A lone arginine stood at one end of the binding site on the target, an OsmC family protein from Streptomyces. It projected from a helix rich in alanine, which ran alongside an exposed strand edge.

Target sequence: MAAGWAACFLGALRRAATTRKIRLTSITITAEFTLTHGDDGEFNLSAVLNPVLGGVDQATAEALAHAAHRVCPYSKATRDDIPVTIDATTV

The starting design was a 67-residue minibinder: GRKFEIEFKPTSANPGEEAAEEVDKRIEEIIEELIESGAPFEVTIRIIIDDEGTFSAKLTIEVFDDD

This is the structural model for those sequences.
């Protein structure tokens, strides 16, 4: 799930940019997932997705990241069951 | 608690999708072993992937069985 989510998000970003006719010079995803299993038997999962987009301003990077997050199947499958942070940045 | 780090290198020159599936399978196997151990744990999974074919994955594992 972790690596598959990151790969899915990169593909969704690329598609979102293409649909809007935005030319990205680079796309890098840094993703961090934290899974805890406590002594009470509970599992907790959280995710931070940090897309780094070249060739756009910050507002555009954020718009593309939100669009990608809405369409990515892993995002739909989680449906706010876990905390997910999208931290888009530019170069 | 005890801490481990595991780094994954993709075994193929294939597109990132196959590398991602391979890494996720290995991560799942490690998590299954941790669950079977019965000890509380924390796993942090860091993925870096780009559109030029870079792929890296690192697991940082802490097991809380000696508190």
């Amino acid at each position: 799930m972790a690596a598959g989510w990151a790969a899915c998000f990169l593909g969704a970003l690329r598609r979102a940019a293409t649909t809007r006719k935005i030319r990205l010079t680079s796309i890098t995803i840094t993703a961090e997932f934290t899974l805890t299993h406590g002594d009470d038997g509970e599992f907790n999962l959280s995710a931070v997705l940090n897309p780094v987009l070249g060739g756009v301003d910050q507002a555009t990077a954020e718009a593309l990241a939100h669009a990608a997050h809405r369409v990515c199947p892993y995002s739909k499958a989680t449906r706010d069951d876990i905390p997910v942070t999208i931290d888009a940045t530019t170069v | 608690g005890r801490k481990f780090e595991i780094e994954f290198k993709p075994t193929s020159a294939n597109p990132g999708e196959e590398a991602a599936e391979e890494v996720d399978k290995r991560i799942e196997e490690i998590i299954e072993e941790l669950i079977e151990s019965g000890a509380p744990f924390e796993v942090t999974i860091r993925i870096i992937i780009d559109d030029e074919g870079t792929f890296s994955a690192k697991l940082t594992i802490e097991v809380f069985d000696d508190d």

The binder's second strand paired with the target's strand edge, while its helix lay against the target's N-terminus. All structures and binding effects here were computed, and none has been tested by experiment.

## Mutant 1: F4R, V43L, D51E

Predicted binding after F4R, V43L and D51E was better than that of the starting design. Binder Leu43 kept the backbone hydrogen bond to target Leu35 and added side-chain packing against it. In a binder loop, Glu51 gave up the aspartate's hydrogen bonds to target Ile27 but reached a salt bridge with target Arg14. Position 4 made no steady target contact before or after. Either new contact could have helped, but neither was isolated. All three replacements were carried forward as the current lead.

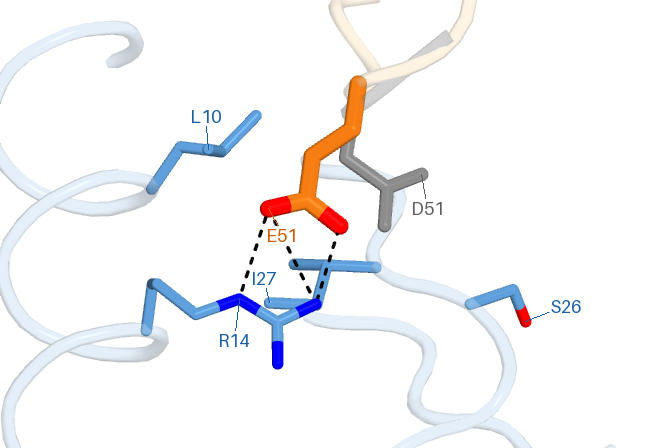
D51E beside target Leu10, Arg14, Ser26 and Ile27, with the old side chain gray, the new one orange and target residues blue. Each close-up shows one of several predicted models, with close polar atoms joined by dashes; the discussion ignores those that don't recur across predictions.

## Mutant 2: I47A

I47A, applied to the current lead, yielded a looser predicted binder. On the pairing strand, binder Ile47 had covered target Ala2, Ala3 and Ala6. Alanine kept the backbone bond to target Ala31 but reached only Ala3, probably leaving a gap against the helix. Binder Glu51 also lost its salt bridge. The replacement was dropped.

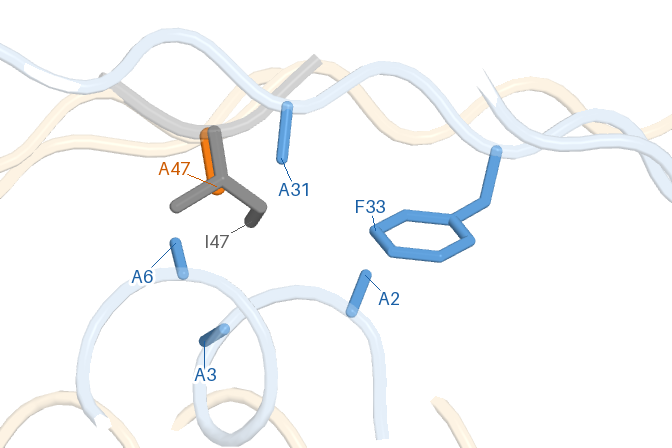
I47A with target Ala2, Ala3, Ala6, Ala31 and Phe33.

## Mutant 3: D24M, I27M, P40S

Introduced together, D24M, I27M and P40S severely compromised the modelled affinity. Asp24, in the binder helix, had hydrogen-bonded to the target backbone from Met1 through Gly4. A carboxylate suits the exposed amides at the start of a helix, and methionine made none of these bonds. Binder Met27 lost a faint contact with target Ala2, while Ser40 traded the proline's packing on target Gly38 and Asp39 for a hydrogen bond. Losing the helix cap seemed the likeliest cause, though it was not tested alone. The current lead stood.

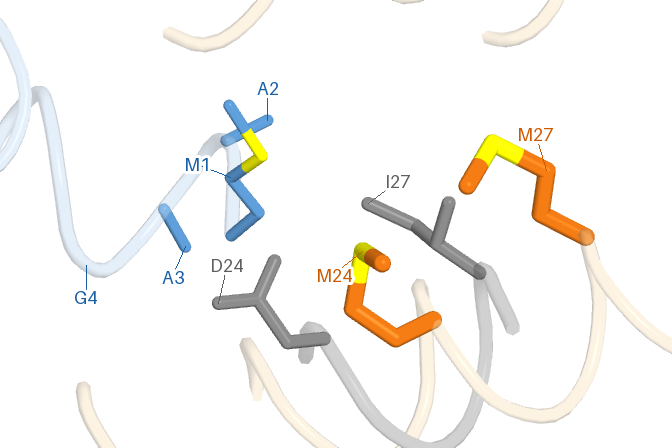
D24M and I27M with target Met1, Ala2, Ala3 and Gly4.

## Mutant 4: G16P

After G16P, binding was predicted to be better than that of the current lead. Gly16, early in the binder helix, had no steady target contact, and proline only grazed target Ala7. So light a contact hardly explained the gain. Proline may instead have stiffened the start of the helix, where glycine allows much more motion. This mutant became the current lead.

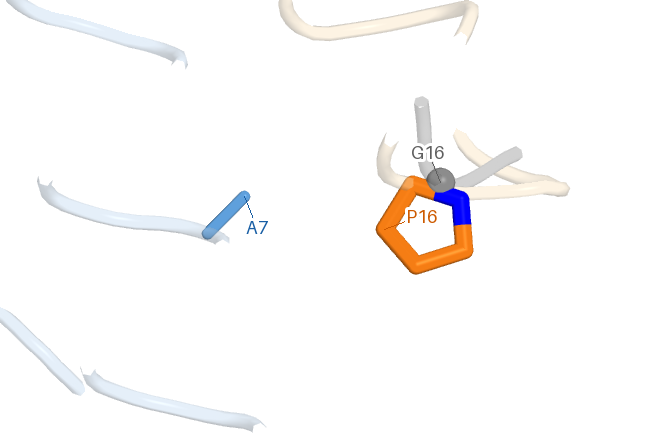
G16P near target Ala7.

## Mutant 5: L43H

L43H yielded a binder expected to hold the target more loosely. Like leucine, binder His43 packed against target Leu35 and kept the backbone bond to it, although contacts slipped elsewhere, including binder Phe41 against target Phe43. A polar ring was presumably a poorer partner for an aliphatic side chain. Leu43 was retained.

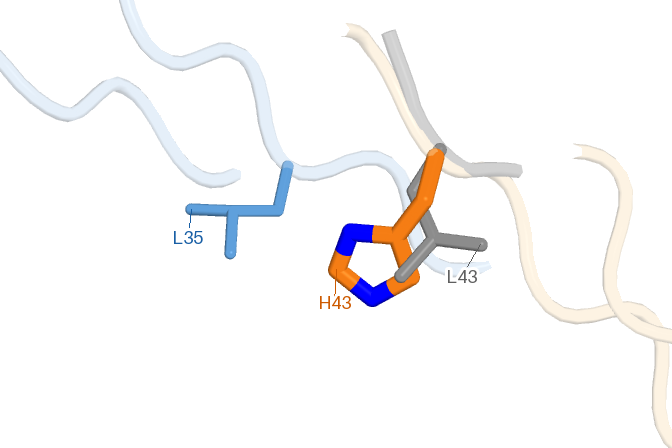
L43H beside target Leu35.

## Mutant 6: A20L, R46T, I47L

With A20L, R46T and I47L introduced, computed affinity fell sharply. Binder Arg46 had lain against target Thr30 and formed a salt bridge with Glu32, whereas threonine scarcely reached either. Leu47 shifted its packing from target Ala6 to Phe33, and Leu20, in the binder helix, still met target Ala3. The bridge from binder Glu51 to target Arg14 also disappeared. Lost charge pairing and altered packing may both have contributed, and the set was discarded.

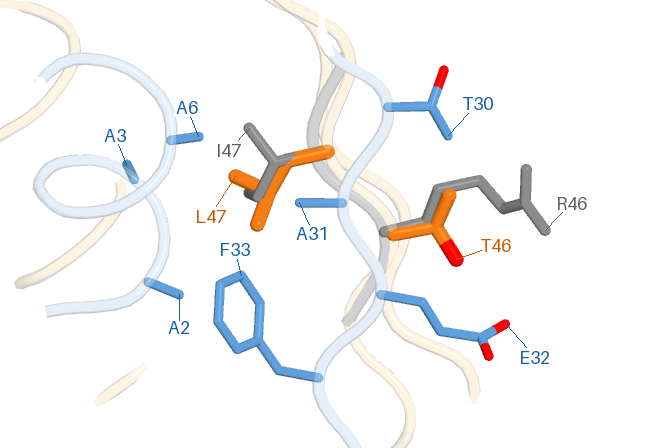
I47L and R46T with target Ala2, Ala3, Ala6 and Thr30 through Phe33.

## Mutant 7: I47A

Predicted binding after I47A, now in the Pro16 background, was far worse than that of the current lead. Binder Ala47 kept its backbone bond to target Ala31 but lost all packing on the target helix, and binder Leu43 no longer packed against target Leu35. Together with mutant 2, this suggested that strand pairing needed the support of a sizeable side chain here. Ile47 stayed.

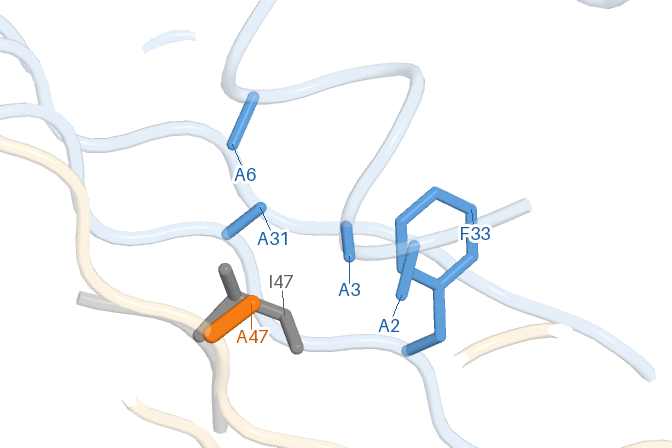
I47A among target Ala2, Ala3, Ala6, Ala31 and Phe33.

## Mutant 8: D24N, I49L, E51S

D24N, I49L and E51S yielded a much looser binder in the model. Binder Asn24 kept most of the helix cap but lacked the negative charge and the bond to target Gly4. Ser51 exchanged the salt bridge with target Arg14 for hydrogen bonds to target Ile27, while Leu49 reproduced the isoleucine's contacts. Removal of the two carboxylates was a plausible explanation, though their shares could not be separated. None was kept.

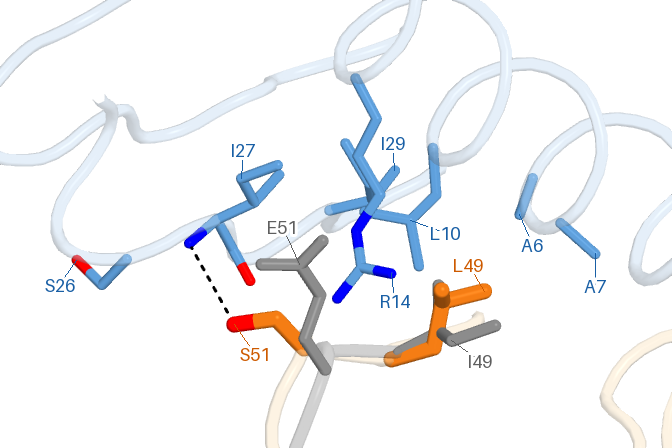
I49L and E51S with target Ala6, Ala7, Leu10, Arg14, Ser26, Ile27 and Ile29.

## Mutant 9: E28A, E42F, I47V

Introducing E28A, E42F and I47V gave a greatly reduced predicted affinity. Binder Ala28 lost a glancing contact with target Met1, and Phe42 met target Thr34 but no longer Thr36. Val47 touched the same target alanines as isoleucine. These modest changes did not account for so large a drop. The current lead was unchanged.

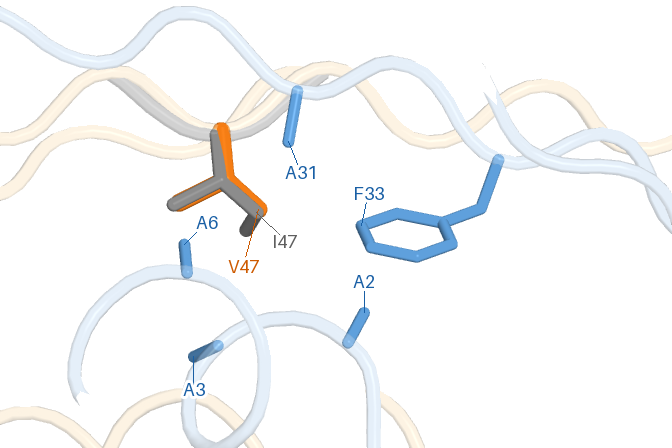
I47V with target Ala2, Ala3, Ala6, Ala31 and Phe33.

## Mutant 10: I49V

Modelled binding after I49V was on par with that of the current lead. Near the end of the pairing strand, binder Val49 no longer reached target Ala7 or Leu10, but it still packed against Ala6 and Ile29 and kept its backbone bond. The extra reach of isoleucine apparently mattered little. With no gain, Ile49 remained.

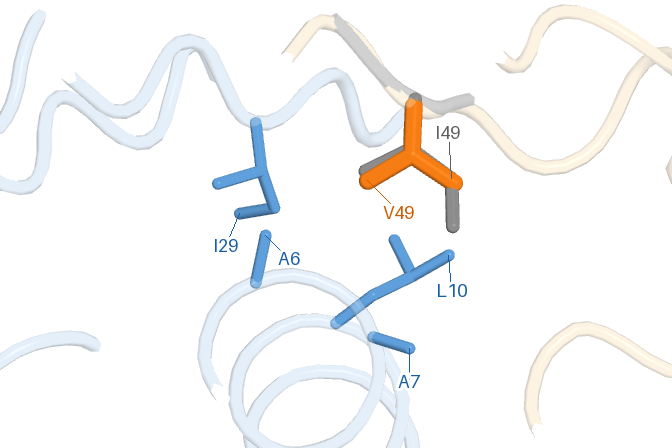
I49V with target Ala6, Ala7, Leu10 and Ile29.

## Mutant 11: I31V, L43F, F55K

I31V, L43F and F55K, applied together, yielded a far weaker predicted binder. Val31 in the binder helix still met target Leu35, but binder Phe43 kept only its backbone bond to that residue. On the binder's third strand, Lys55 lost the phenylalanine's contact with target Ala3. Thinner hydrophobic packing at both spots probably contributed, and the mutant was set aside.

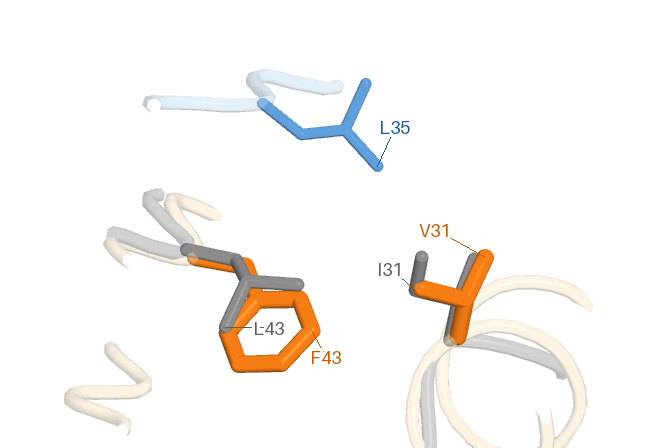
L43F and I31V around target Leu35.

## Mutant 12: I31V, E42Q, E51R

Once I31V, E42Q and E51R were introduced, the expected affinity was compromised. Binder Val31 and Gln42 kept the same target partners as before. Arg51 lost the salt bridge to target Arg14 and bonded instead to the backbone of target Leu24 and Thr25. Placing like charges near each other may have been the cost, although the reversal was not tested alone. The current lead held.

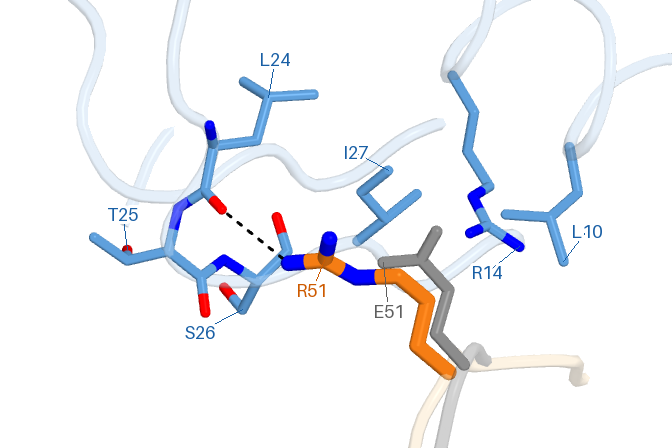
E51R with target Leu10, Arg14 and Leu24 through Ile27.

## Mutant 13: A20S

Computed binding after A20S was worse than that of the current lead. Binder Ser20 rested on target Ala3 just as alanine had, and elsewhere Glu51 lost touch with target Leu10. The contacts gave no clear cause, but a hydroxyl that gained no hydrogen bond to the target may have suited this nonpolar spot poorly. Ala20 was kept.

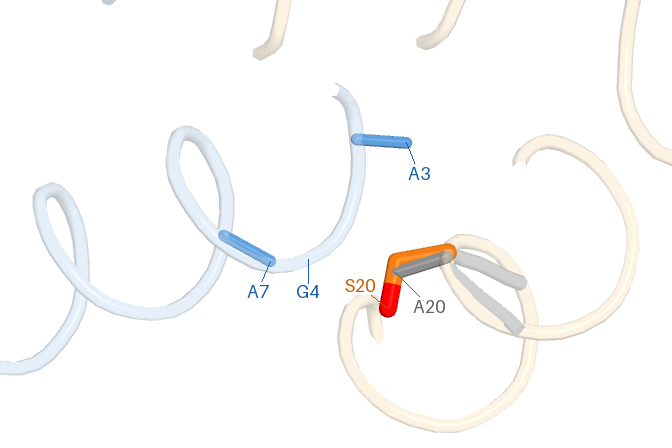
A20S facing target Ala3, Gly4 and Ala7.

## Mutant 14: A20L, I45P, D50E

A20L, I45P and D50E yielded a binder predicted to be much looser. In the middle of the pairing strand, binder Pro45 lost contact with target Ala2, though it kept packing and a backbone bond with Phe33. Leu20 and Glu50 kept their partners, while the bridge from binder Arg46 to target Glu32 broke. Proline lacks an amide hydrogen and may have distorted the strand, but the bulk of Leu20, also present in mutant 6, could not be excluded. All three were dropped.

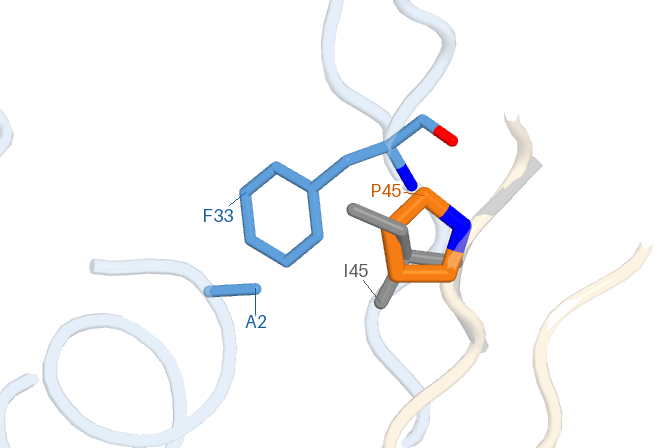
I45P with target Ala2 and Phe33.

## Mutant 15: E7D

Introduced into the current lead, E7D left the predicted affinity about the same. Neither side chain at this position on the binder's first strand made steady contact with the target. The bridge from binder Arg46 to target Glu32 vanished without evident cost, suggesting that it was dispensable. Glu7 remained.

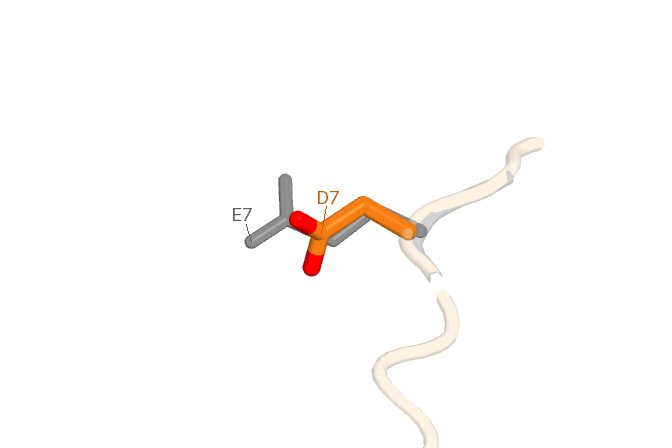
E7D on the binder, with no target residue close enough to be drawn.

## Mutant 16: E28N, E42K, I45M

Binding after E28N, E42K and I45M was modelled as worse than that of the current lead. Binder Met45 held on to target Phe33 but lost Ala2, Asn28 lost a marginal contact with target Met1, and Lys42 still lay across target Thr34 and Thr36. A branched isoleucine may fit between the target's strand and helix better than methionine, though the altered charges could also have mattered. The set was not adopted.

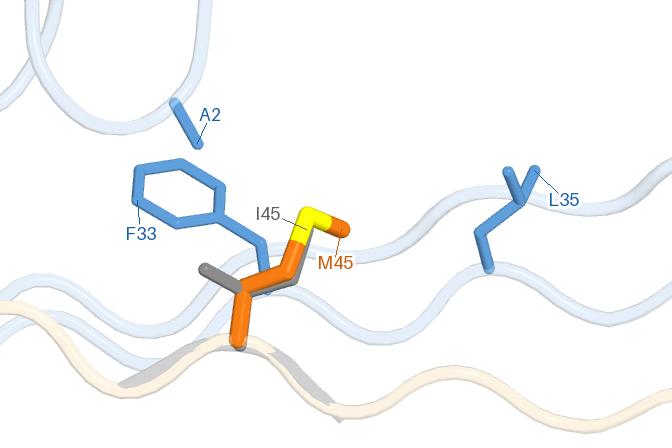
I45M with target Ala2, Phe33 and Leu35.

## Mutant 17: I31W, F41N, D50F

I31W, F41N and D50F yielded a far looser computed binder. Binder Phe41 had nestled against target Leu35, His37 and Phe43, whereas asparagine kept only the backbone bond to His37. Binder Trp31 gained contact with target Phe43, and Phe50 stayed on target Thr28, but Ile45 and Ile47 lost some packing on the target helix. Loss of the ring at position 41, crowding by tryptophan, or both could explain the result. The current lead stood.

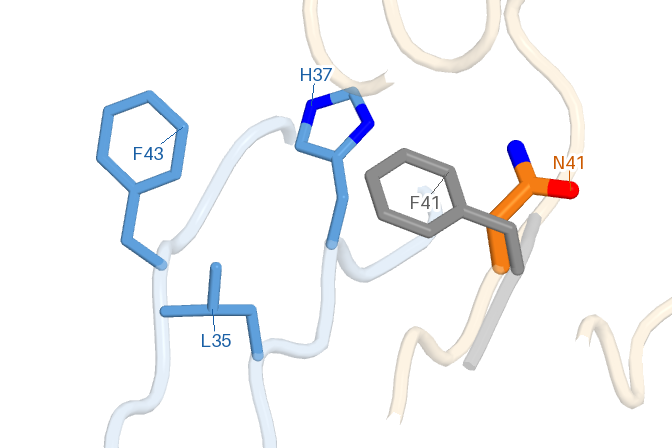
F41N with target Leu35, His37 and Phe43.

## Mutant 18: L43F

Introduced alone, L43F compromised the predicted affinity. As in mutant 11, binder Phe43 kept its backbone bond to target Leu35 but lost the side-chain packing. With histidine also disfavored, the position appeared to suit leucine's shape better than a flat ring. The smaller penalty here implied that I31V, F55K or both had added to the earlier loss. Leu43 was retained.

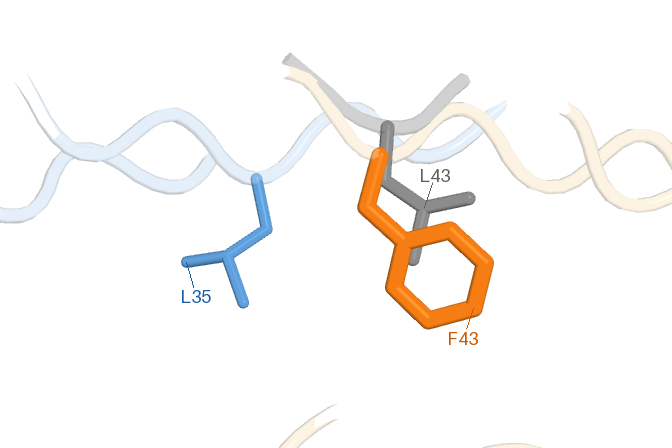
L43F beside target Leu35.

## Final design

The best design overall was mutant 4, which carried F4R, G16P, V43L and D51E. It was predicted to bind better than the starting design, and its interface was modelled with confidence.

Final sequence: GRKREIEFKPTSANPPEEAAEEVDKRIEEIIEELIESGAPFELTIRIIIDEEGTFSAKLTIEVFDDD

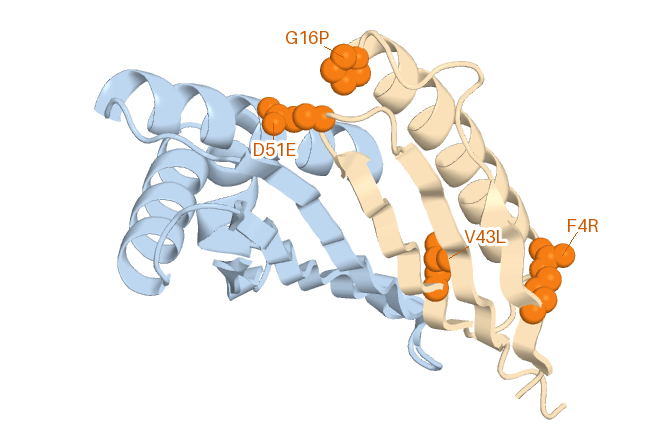
The whole final complex, with the target pale blue, the binder pale orange and the side chains changed by F4R, G16P, V43L and D51E as orange spheres.

## What the target wanted

The predictions favored a binder strand paired with the target edge from Ile29 to His37 and lined with hydrophobic side chains. Single replacements supported Ile47 over the target's helical alanines and Leu43 against target Leu35, while position 49 accepted isoleucine or valine. In the binder helix, they favored proline over glycine at position 16 and alanine over serine at position 20.

Evidence from combined replacements was less certain. It pointed to an aromatic Phe41 and a branched Ile45 on the binder strand, and to two acidic binder residues: Asp24 capping the target helix and Glu51 reaching target Arg14. On these predictions, the changes to avoid were shrinking position 47, putting a ring at position 43, and probably placing proline within the pairing strand or removing either of those carboxylates.